# Antibody Fv variants against a Rhodococcus DUF3263 protein

The target was the DUF3263 domain-containing protein from Rhodococcus.

Target sequence: MDLHEKDMLAFARTWQPYGGNDDQILPEFGISEPTFYQRVLALLARPRTVGLGDEERKALITFCMAKLREYGYPQRDRPGMTRQRAIRHS

Starting Fv, numbered sequentially along each chain: VH: QVQLQQSGPRLVRPSQTLSLTCAISGDSVSNREVSWSWIRQSPSRGLEWLGRTYLAIQWTNDYAVSVKSRITVNPDTSRNQFTLQLNSVTPEDTALYYCARGPRFPAGGGEGFDYWGQGTLVTVSS VL: QSALTQPASVSGSPGQSITISCTGTSSEGGKLIYVSWYQQHPDKAPKVLLYEVSKRASGVSSRFSGSKSGNTASLTISGLQAEDQADYHCSSSTIRRSYVFGGGTKLTVL

Co-folded model of the target and the binder:
């Protein structure tokens, strides 16, 4: 995991209990909120990433998926899931 | 072991700029896991966090609202130190000034402000 | 006036337990988030005791414990000892990447 990936995960861990602190994502990382949550979700999909406990990892995955749904980027993870919502106009 | 050594003048005239330096040994000012803060203490206000610098994608600063218009915190990577500049001082800026190391993020990044300088009592008086 | 409210002083006898409170405000920047506690002896820099509400810093005695309920954090010192006589400061992070401190509490060991 490179340094930027570690920092994004640390940010998500820090602010998940407090709603995410989304307006600080662009100043901190130079990326959009949907891009940030997509990258964090990808990091959480890696086996045994970063020494997270199972409960925290599950909470972060749930949080990132909820955020992506709110931004119009629902994630498909199983056969038979409802179709992804269309991306809202940016 | 990490040590923070402060230097700078102890007497500053009103309207001048207060300048302090914090030299770091046992760590690097460019350590991306930590941040470098200035905190002051006075009898009337207690401890007051002023601002910090740290290395994210680039050097980044955060400042307390109360001093944001007057404060600058700069790293100096060649000397492994960081500085405080507080412009347009008044007697209300009289305080014991500390530099301190802290975590970059308030959770998962370390044990709070874990290393402090020795303190510099700065008096602002004519 | 500090963003966080602490009692000005607290006292206790050796062997007793004491609790120091730290209360935030409802205003922006006054809500407790990640709370830390610092011990400061006269003419010394503060020393971190607790961080992230209840985690003890390295080398800190288990006599020190912390908790948070609503917008009030508490530092509890059990088995009070003479060397615990000091000033105690709480701090909280803010969502704007800054920190605020309480006004401090002077603990006297009788």
């Amino acid at each position: 995991m490179d340094l930027h990936e570690k920092d994004m995960l640390a940010f998500a861990r820090t602010w998940q209990p407090y709603g995410g602190n989304d307006d600080q994502i662009l100043p901190e990382f130079g990326i959009s909120e949907p891009t940030f949550y997509q990258r964090v979700l990808a990091l959480l999909a890696r086996p045994r990433t970063v020494g997270l406990g199972d409960e925290e990892r599950k909470a972060l995955i749930t949080f990132c998926m909820a955020k992506l749904r709110e931004y119009g980027y629902p994630q498909r993870d199983r056969p038979g899931m409802t179709r992804q919502r269309a991306i809202r106009h940016s | 072991q990490v040590q923070l050594q402060q230097s700078g003048p102890r007497l500053v005239r009103p309207s001048q700029t207060l300048s302090l330096t914090c030299a770091i040994s046992g760590d690097s000012v460019s350590n991306r896991e930590v941040s470098w803060s200035w905190i002051r203490q006075s009898p009337s206000r207690g401890l007051e966090w002023l601002g910090r610098t740290y290395l994210a994608i680039q050097w980044t600063n955060d400042y307390a609202v109360s001093v944001k218009s007057r404060i600058t915190v700069n790293p100096d990577t060649s000397r492994n130190q960081f500085t405080l500049q507080l412009n347009s001082v008044t007697p209300e800026d009289t305080a014991l000034y500390y530099c301190a190391r802290g975590p970059r993020f308030p959770a998962g990044g370390g044990e709070g402000f874990d290393y402090w300088g020795q303190g510099t009592l700065v008096t602002v008086s004519s | 006036q500090s963003a966080l409210t602490q009692p000005a002083s607290v006292s206790g006898s050796p062997g007793q337990s004491i609790t120091i409170s730290c209360t935030g405000t409802s205003s922006e920047g006054g809500k407790l988030i990640y709370v830390s506690w610092y011990q400061q002896h006269p003419d010394k820099a503060p020393k971190v005791l607790l961080y992230e509400v209840s985690k003890r810093a390295s080398g800190v005695s288990s006599r020190f414990s912390g908790s948070k309920s609503g917008n009030t954090a508490s530092l509890t010192i059990s088995g009070l000892q003479a060397e615990d006589q000091a000033d105690y400061h709480c701090s909280s992070s803010t969502i704007r990447r800054s920190y605020v401190f309480g006004g401090g509490t002077k603990l006297t060991v009788l």

All structures and binding effects described here were computed rather than measured.

Candidate 1. With light Ile33 to Phe, Tyr34 to Arg and Ile95 to Leu, the Fv was predicted to bind far more weakly than the starting baseline. In CDR-L1, Ile33 had rested against target Tyr18, while Tyr34 lay on target Thr14 and hydrogen-bonded to its backbone. In CDR-L3, Ile95 had met target Trp15 and made a backbone hydrogen bond to target Asn21. The variant could not be placed reliably, and no single swap could be blamed.

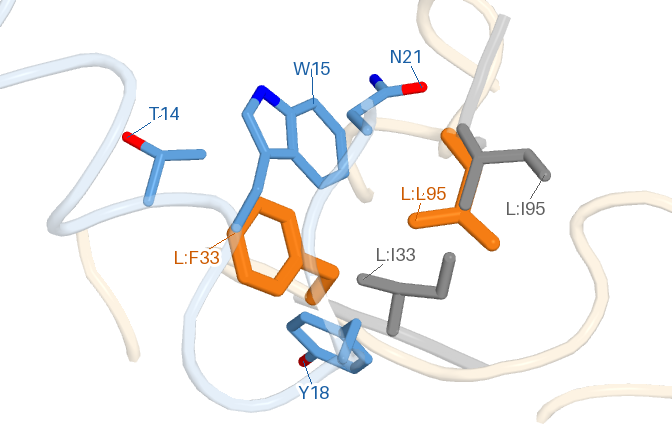
Light Ile95 to Leu and Ile33 to Phe, with old side chains gray, new ones orange, and target Thr14, Trp15, Tyr18 and Asn21 blue. Dashes in these pictures mark polar contacts in a single prediction; the description keeps to bonds found in a majority of the models.

Candidate 2. Heavy Gly108 to Leu, when placed in the baseline, shifted predicted binding unfavorably. This CDR-H3 glycine had no persistent target contact, and the variant's pose was uncertain, so contacts did not explain the loss. The loop may have needed glycine's small size or backbone freedom.

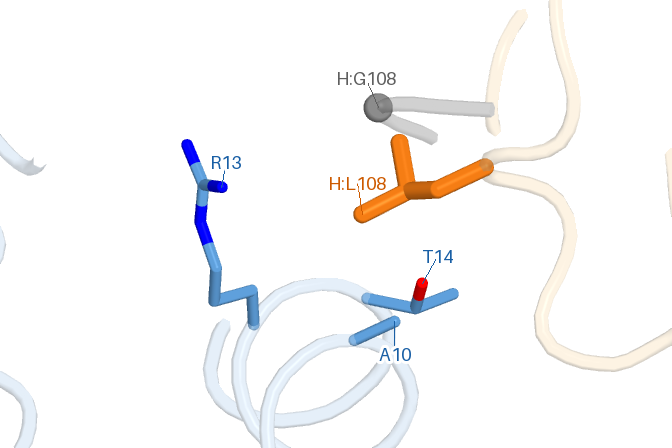
Heavy Gly108 to Leu, overlaid on the baseline pose near target Ala10, Arg13 and Thr14.

Candidate 3. Modelled binding after heavy Phe105 to Ser moved sharply downward. The ring had reached from CDR-H3 to target Asp7, Ala10, Phe11 and Glu28, and no dependable pose emerged without it. A small hydroxyl side chain probably could not replace that much packing against the target's helices.

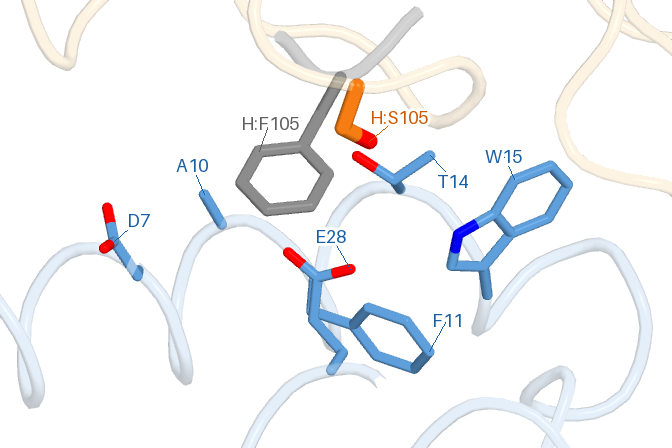
Heavy Phe105 to Ser, overlaid on the baseline pose among target Asp7, Ala10, Phe11 and Glu28.

Candidate 4. The variant combining heavy Ile57 to Leu, heavy Arg104 to Asn and light Tyr34 to His was expected to bind much more weakly than the baseline. Heavy Ile57 in CDR-H2 had touched target Phe29, heavy Arg104 in CDR-H3 had formed salt bridges with target Asp7 and Glu28, and light Tyr34 had held target Thr14. Removing the charge between two carboxylates was a plausible cause, but three swaps and an unresolved pose left that open.

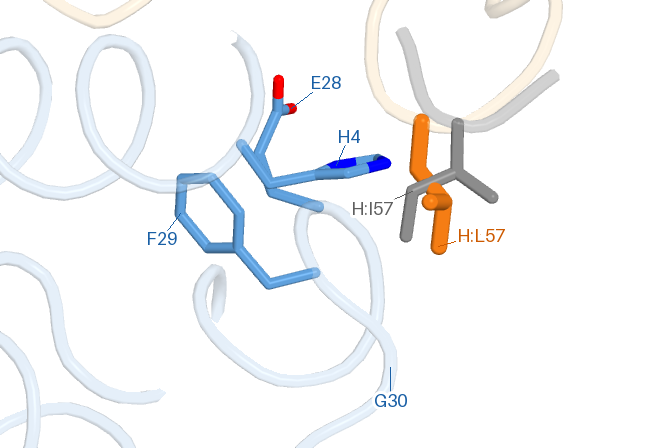
Heavy Ile57 to Leu, overlaid on the baseline pose beside target His4, Glu28 and Phe29.

Candidate 5. Putting light Ile95 to Ser into the baseline gave a large favorable shift in computed binding. Where the isoleucine had engaged target Trp15 and Asn21, the serine sat against target Tyr18. Elsewhere, light Ile33 reached target Pro17, heavy Ala107 met target Arg13, and light Tyr34 hydrogen-bonded to that arginine's backbone. Removing the branched hydrophobic side chain may have let several loops settle more closely. This became the baseline.

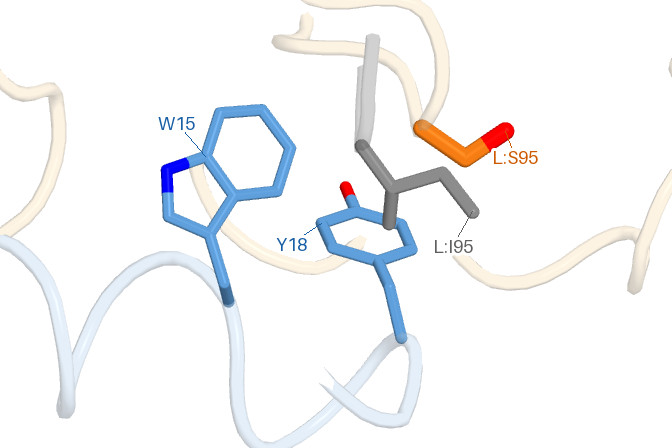
Light Ile95 to Ser near target Trp15 and Tyr18, with the earlier binder superposed on the new pose.

Candidate 6. Per the model, binding after heavy Thr60 to Leu moved upward. The CDR-H2 threonine had made no lasting contact, whereas leucine lay across target Pro27 and Glu28. Heavy Ile57 also gained contact with target Glu28, and heavy Gln58 hydrogen-bonded to the backbone of target Pro27. The longer nonpolar side chain probably suited the proline ring and helped seat the loop. The swap was carried forward.

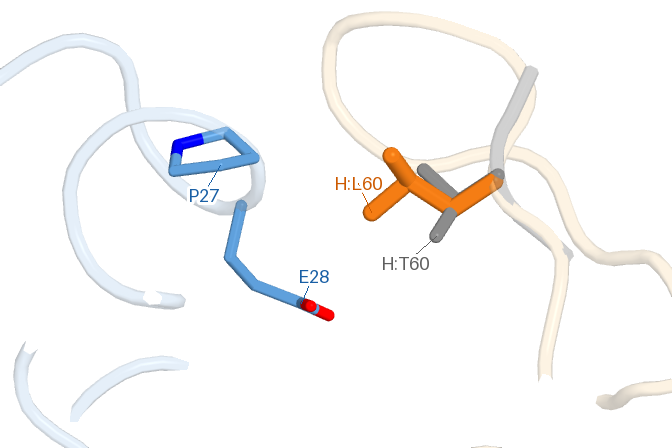
Heavy Thr60 to Leu beside target Pro27 and Glu28.

Candidate 7. The light Thr94 to Gly variant was predicted to bind more weakly than the baseline. This CDR-L3 threonine only grazed target Trp15 and Tyr18, and glycine still brushed the latter. The clearer losses lay elsewhere: light Ser93 gave up a hydrogen bond to target Tyr18, light Arg97 its packing against target Asn21, and heavy Ile57 its contact with target Glu28. Threonine may therefore have helped position its neighbors.

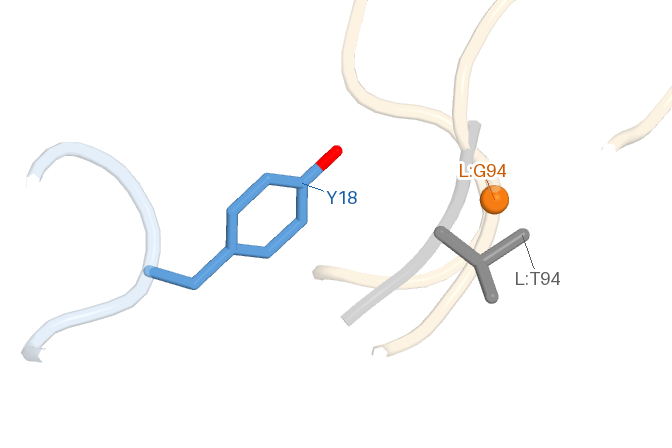
Light Thr94 to Gly near target Tyr18.

Candidate 8. Light Glu52 to Tyr, Thr94 to Asp and Arg97 to Asn together shifted modelled binding unfavorably. Light position 52, in CDR-L2, lost a glancing contact with target Arg13, and light Asp94 stayed peripheral. Light Arg97 had stretched along target Trp15, Asn21 and Gln24; the shorter asparagine kept the first and hydrogen-bonded to the second, but missed the third. Light Ser93 again lost a hydrogen bond to target Tyr18. Each swap's share was unclear.

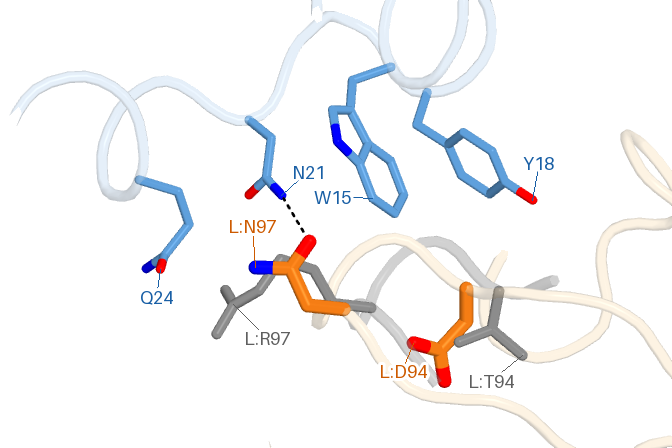
Light Arg97 to Asn and Thr94 to Asp with target Trp15, Tyr18, Asn21 and Gln24.

Candidate 9. After light Thr94 to Met, computed binding fell below the baseline. Methionine merely skimmed target Trp15, and the same three contacts disappeared as with glycine. Since both removing and lengthening the side chain did this, threonine's compact, branched shape or its hydroxyl probably supported the loop.

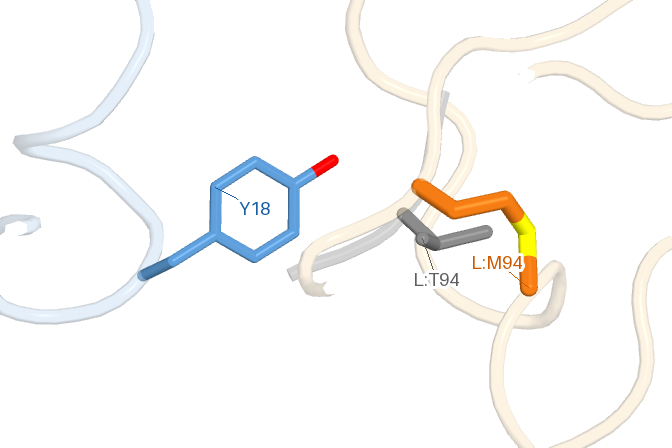
Light Thr94 to Met near target Tyr18.

Candidate 10. With heavy Tyr54 to Arg, heavy Ala107 to Pro and light Arg97 to Asn, predicted binding was far weaker than the baseline's. Heavy position 54, in CDR-H2, traded a hydrogen bond and packing against target Glu28 for a salt bridge. Heavy Ala107 had touched target Arg13 and Thr14 and bonded to the latter through its backbone; proline, which lacks an amide hydrogen, met target Trp15 and Tyr18 instead. Target Thr14 lost heavy Pro106 and gained heavy Phe105, suggesting a rearranged CDR-H3. Light Asn97 offered a hydrogen bond to target Asn21 in place of arginine's broad packing. The new salt bridge apparently did not offset the rest.

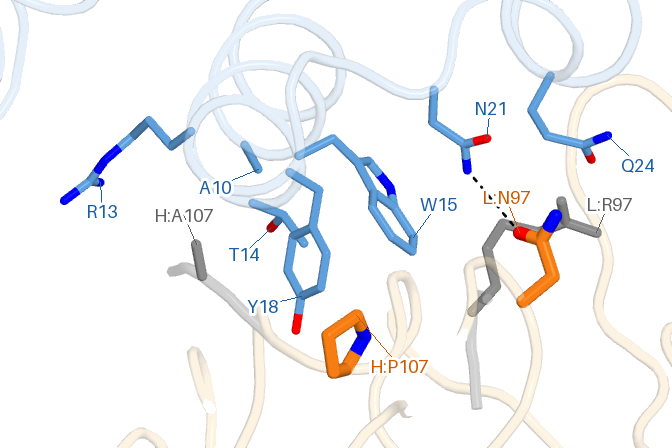
Light Arg97 to Asn and heavy Ala107 to Pro among target Arg13, Thr14, Trp15, Tyr18 and Asn21.

Candidate 11. Light Tyr34 to Phe, Ser93 to Leu and Ser95 to Lys, placed in the baseline, shifted predicted binding favorably. Lacking the hydroxyl, light Phe34 lost the hydrogen bond to the target Arg13 backbone, but touched target Tyr18 as well as Thr14. Light Leu93 kept its backbone bond to target Tyr18 and exchanged serine's side-chain bond for contact with target Trp15. Light Lys95 stayed against target Tyr18, and light Arg97 gained a salt bridge to target Asp23. Better coverage of the two target rings may have outweighed the lost hydrogen bonds. All three swaps entered the baseline, with the credit undivided.

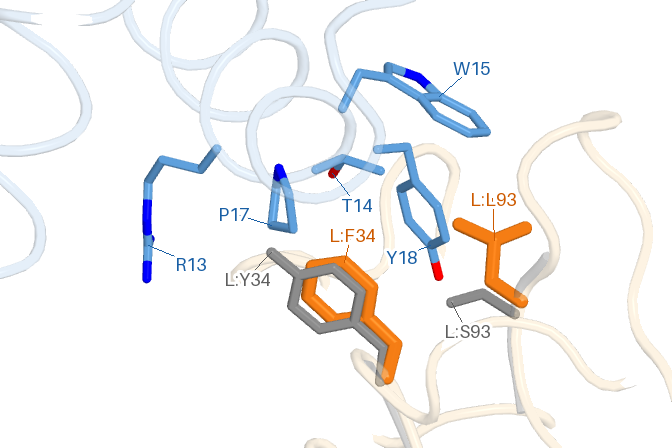
Light Tyr34 to Phe and Ser93 to Leu beside target Arg13, Thr14, Trp15 and Tyr18.

Candidate 12. Modelled binding after light Lys31 to Glu moved neither clearly up nor down. The CDR-L1 lysine had just brushed target Pro17, and glutamate leaned on target Tyr18. Tolerance of a charge reversal suggested that charge mattered little here. The baseline kept lysine.

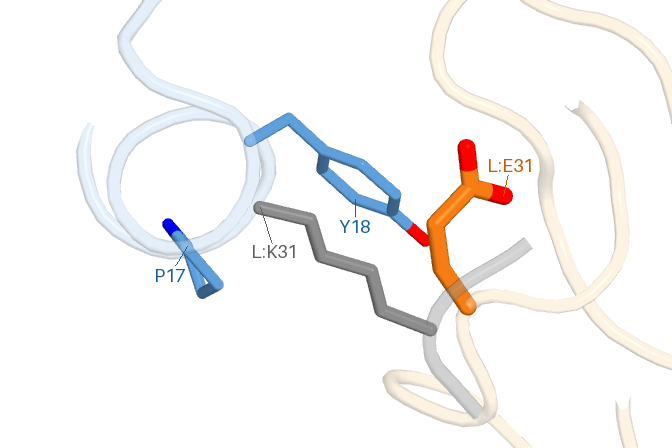
Light Lys31 to Glu near target Pro17 and Tyr18.

Candidate 13. The heavy Ala56 to Tyr variant was computed to bind far more weakly than the baseline. This CDR-H2 alanine had sat against target Glu28. Tyrosine kept that contact, added target His4, Asp7 and Phe29, and hydrogen-bonded to the histidine, so the contacts alone did not explain the drop. Its bulk may have crowded the acidic pair held by heavy Arg104.

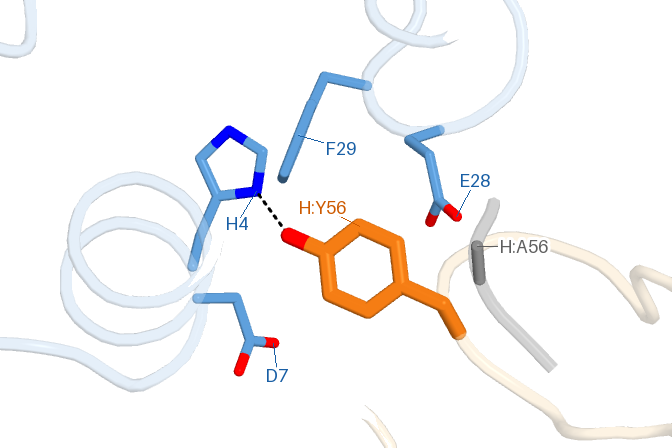
Heavy Ala56 to Tyr among target His4, Asp7, Glu28 and Phe29.

Candidate 14. Light Leu93 to Phe left predicted binding about where it was. The new residue retained the contact with target Trp15 and the backbone bond to target Tyr18, and added packing against target Thr14 and Tyr18. Light Arg97, however, lost its hold on target Asn21 and Asp23. Gains and losses plausibly cancelled, and leucine stayed.

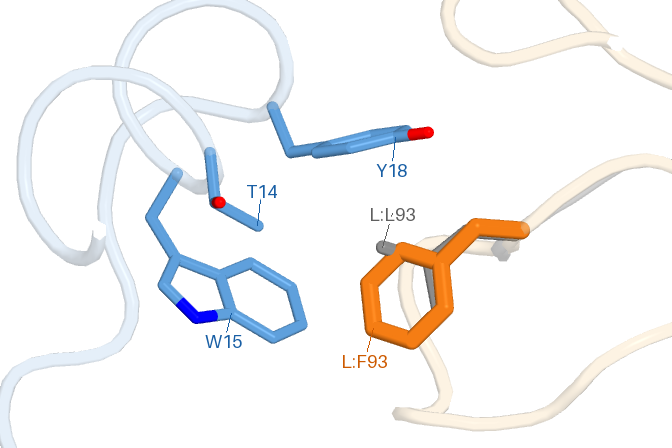
Light Leu93 to Phe with target Thr14, Trp15 and Tyr18.

Candidate 15. After heavy Leu60 to His, light Phe34 to Tyr and light Thr94 to Arg, computed binding dropped steeply. Histidine replaced leucine's packing against target Pro27 and Glu28 with a hydrogen bond to target Gln24. Light Tyr34 regained the target Arg13 backbone but left target Tyr18, and light Arg94 remained marginal. Heavy Gln58 also lost its bond to target Pro27, and heavy Phe105 its contact with target Asp7. Earlier single swaps made heavy 60 and light 94 reasonable suspects, though neither was isolated here.

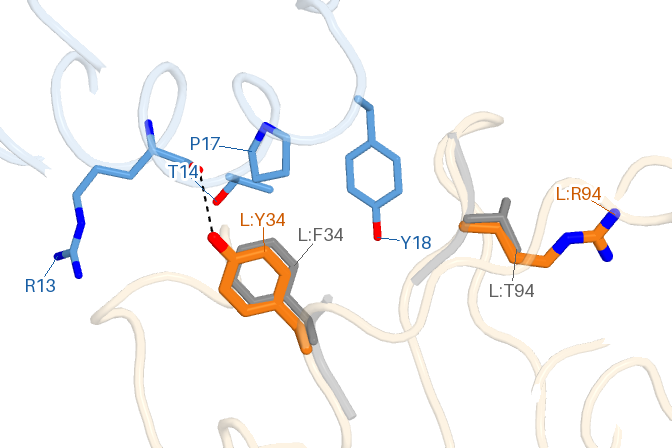
Light Phe34 to Tyr and Thr94 to Arg near target Arg13, Thr14, Pro17 and Tyr18.

Candidate 16. The variant with heavy Ala56 to Lys, Ile57 to Asn and Gly108 to Glu was predicted to bind much more weakly than the baseline. Where alanine had simply touched target Glu28, lysine formed salt bridges with it and target Asp7. Heavy Asn57 lost isoleucine's contacts with target Glu28 and Phe29, and heavy Glu108 met target Ala10. The pose shifted, bringing light Ile33 and Lys95 onto target Trp15 while heavy Gln58 and Leu60 released target Pro27. The added charge pairs seemingly could not compensate for a less snug CDR-H2.

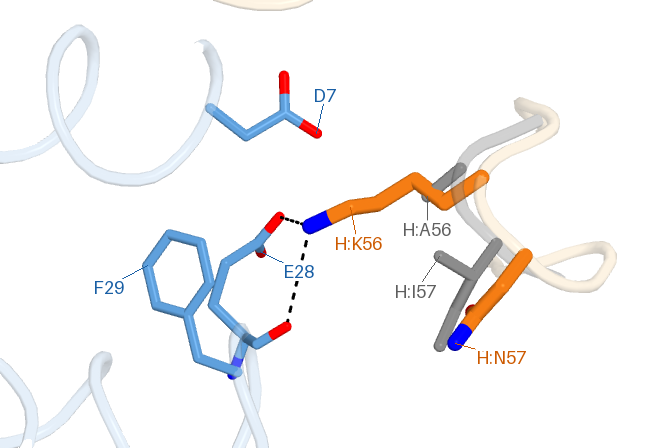
Heavy Ala56 to Lys and Ile57 to Asn near target Asp7, Glu28 and Phe29, with the earlier binder superposed on the new pose.

The best design overall was candidate 11, with a confidently modelled interface and far better predicted binding than the start. Its net swaps were heavy Thr60 to Leu and light Tyr34 to Phe, Ser93 to Leu and Ile95 to Lys.

Final sequence: VH: QVQLQQSGPRLVRPSQTLSLTCAISGDSVSNREVSWSWIRQSPSRGLEWLGRTYLAIQWLNDYAVSVKSRITVNPDTSRNQFTLQLNSVTPEDTALYYCARGPRFPAGGGEGFDYWGQGTLVTVSS VL: QSALTQPASVSGSPGQSITISCTGTSSEGGKLIFVSWYQQHPDKAPKVLLYEVSKRASGVSSRFSGSKSGNTASLTISGLQAEDQADYHCSSLTKRRSYVFGGGTKLTVL

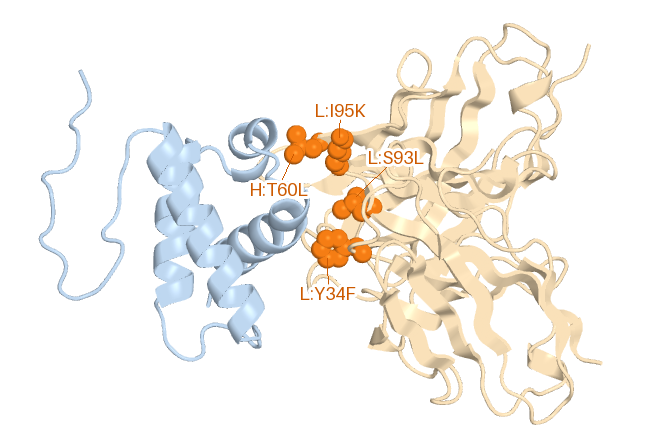
The whole final complex, with the target pale blue, the binder pale orange and side chains that differ from the start as orange spheres.

On the heavy chain, the predictions favored a positive Arg104 between target Asp7 and Glu28, an aromatic Phe105 against target Ala10 and Phe11, and compact Pro106 and Ala107 on target Thr14. Around target Pro27 to Phe29, they favored a hydrogen-bonding heavy Tyr54, a small Ala56, and aliphatic Ile57 and Leu60. On the light chain, they favored nonpolar Ile33, Phe34 and Leu93 around target Trp15 and Tyr18, an unbranched polar residue at 95, and a long Arg97 reaching target Asn21 and Asp23. Several of these preferences rested only on contacts or combined swaps.

The predictions argued against enlarging heavy Ala56 or Gly108, removing the ring of heavy Phe105, and replacing light Thr94. They also gave no support to extra salt bridges that came at the expense of established packing.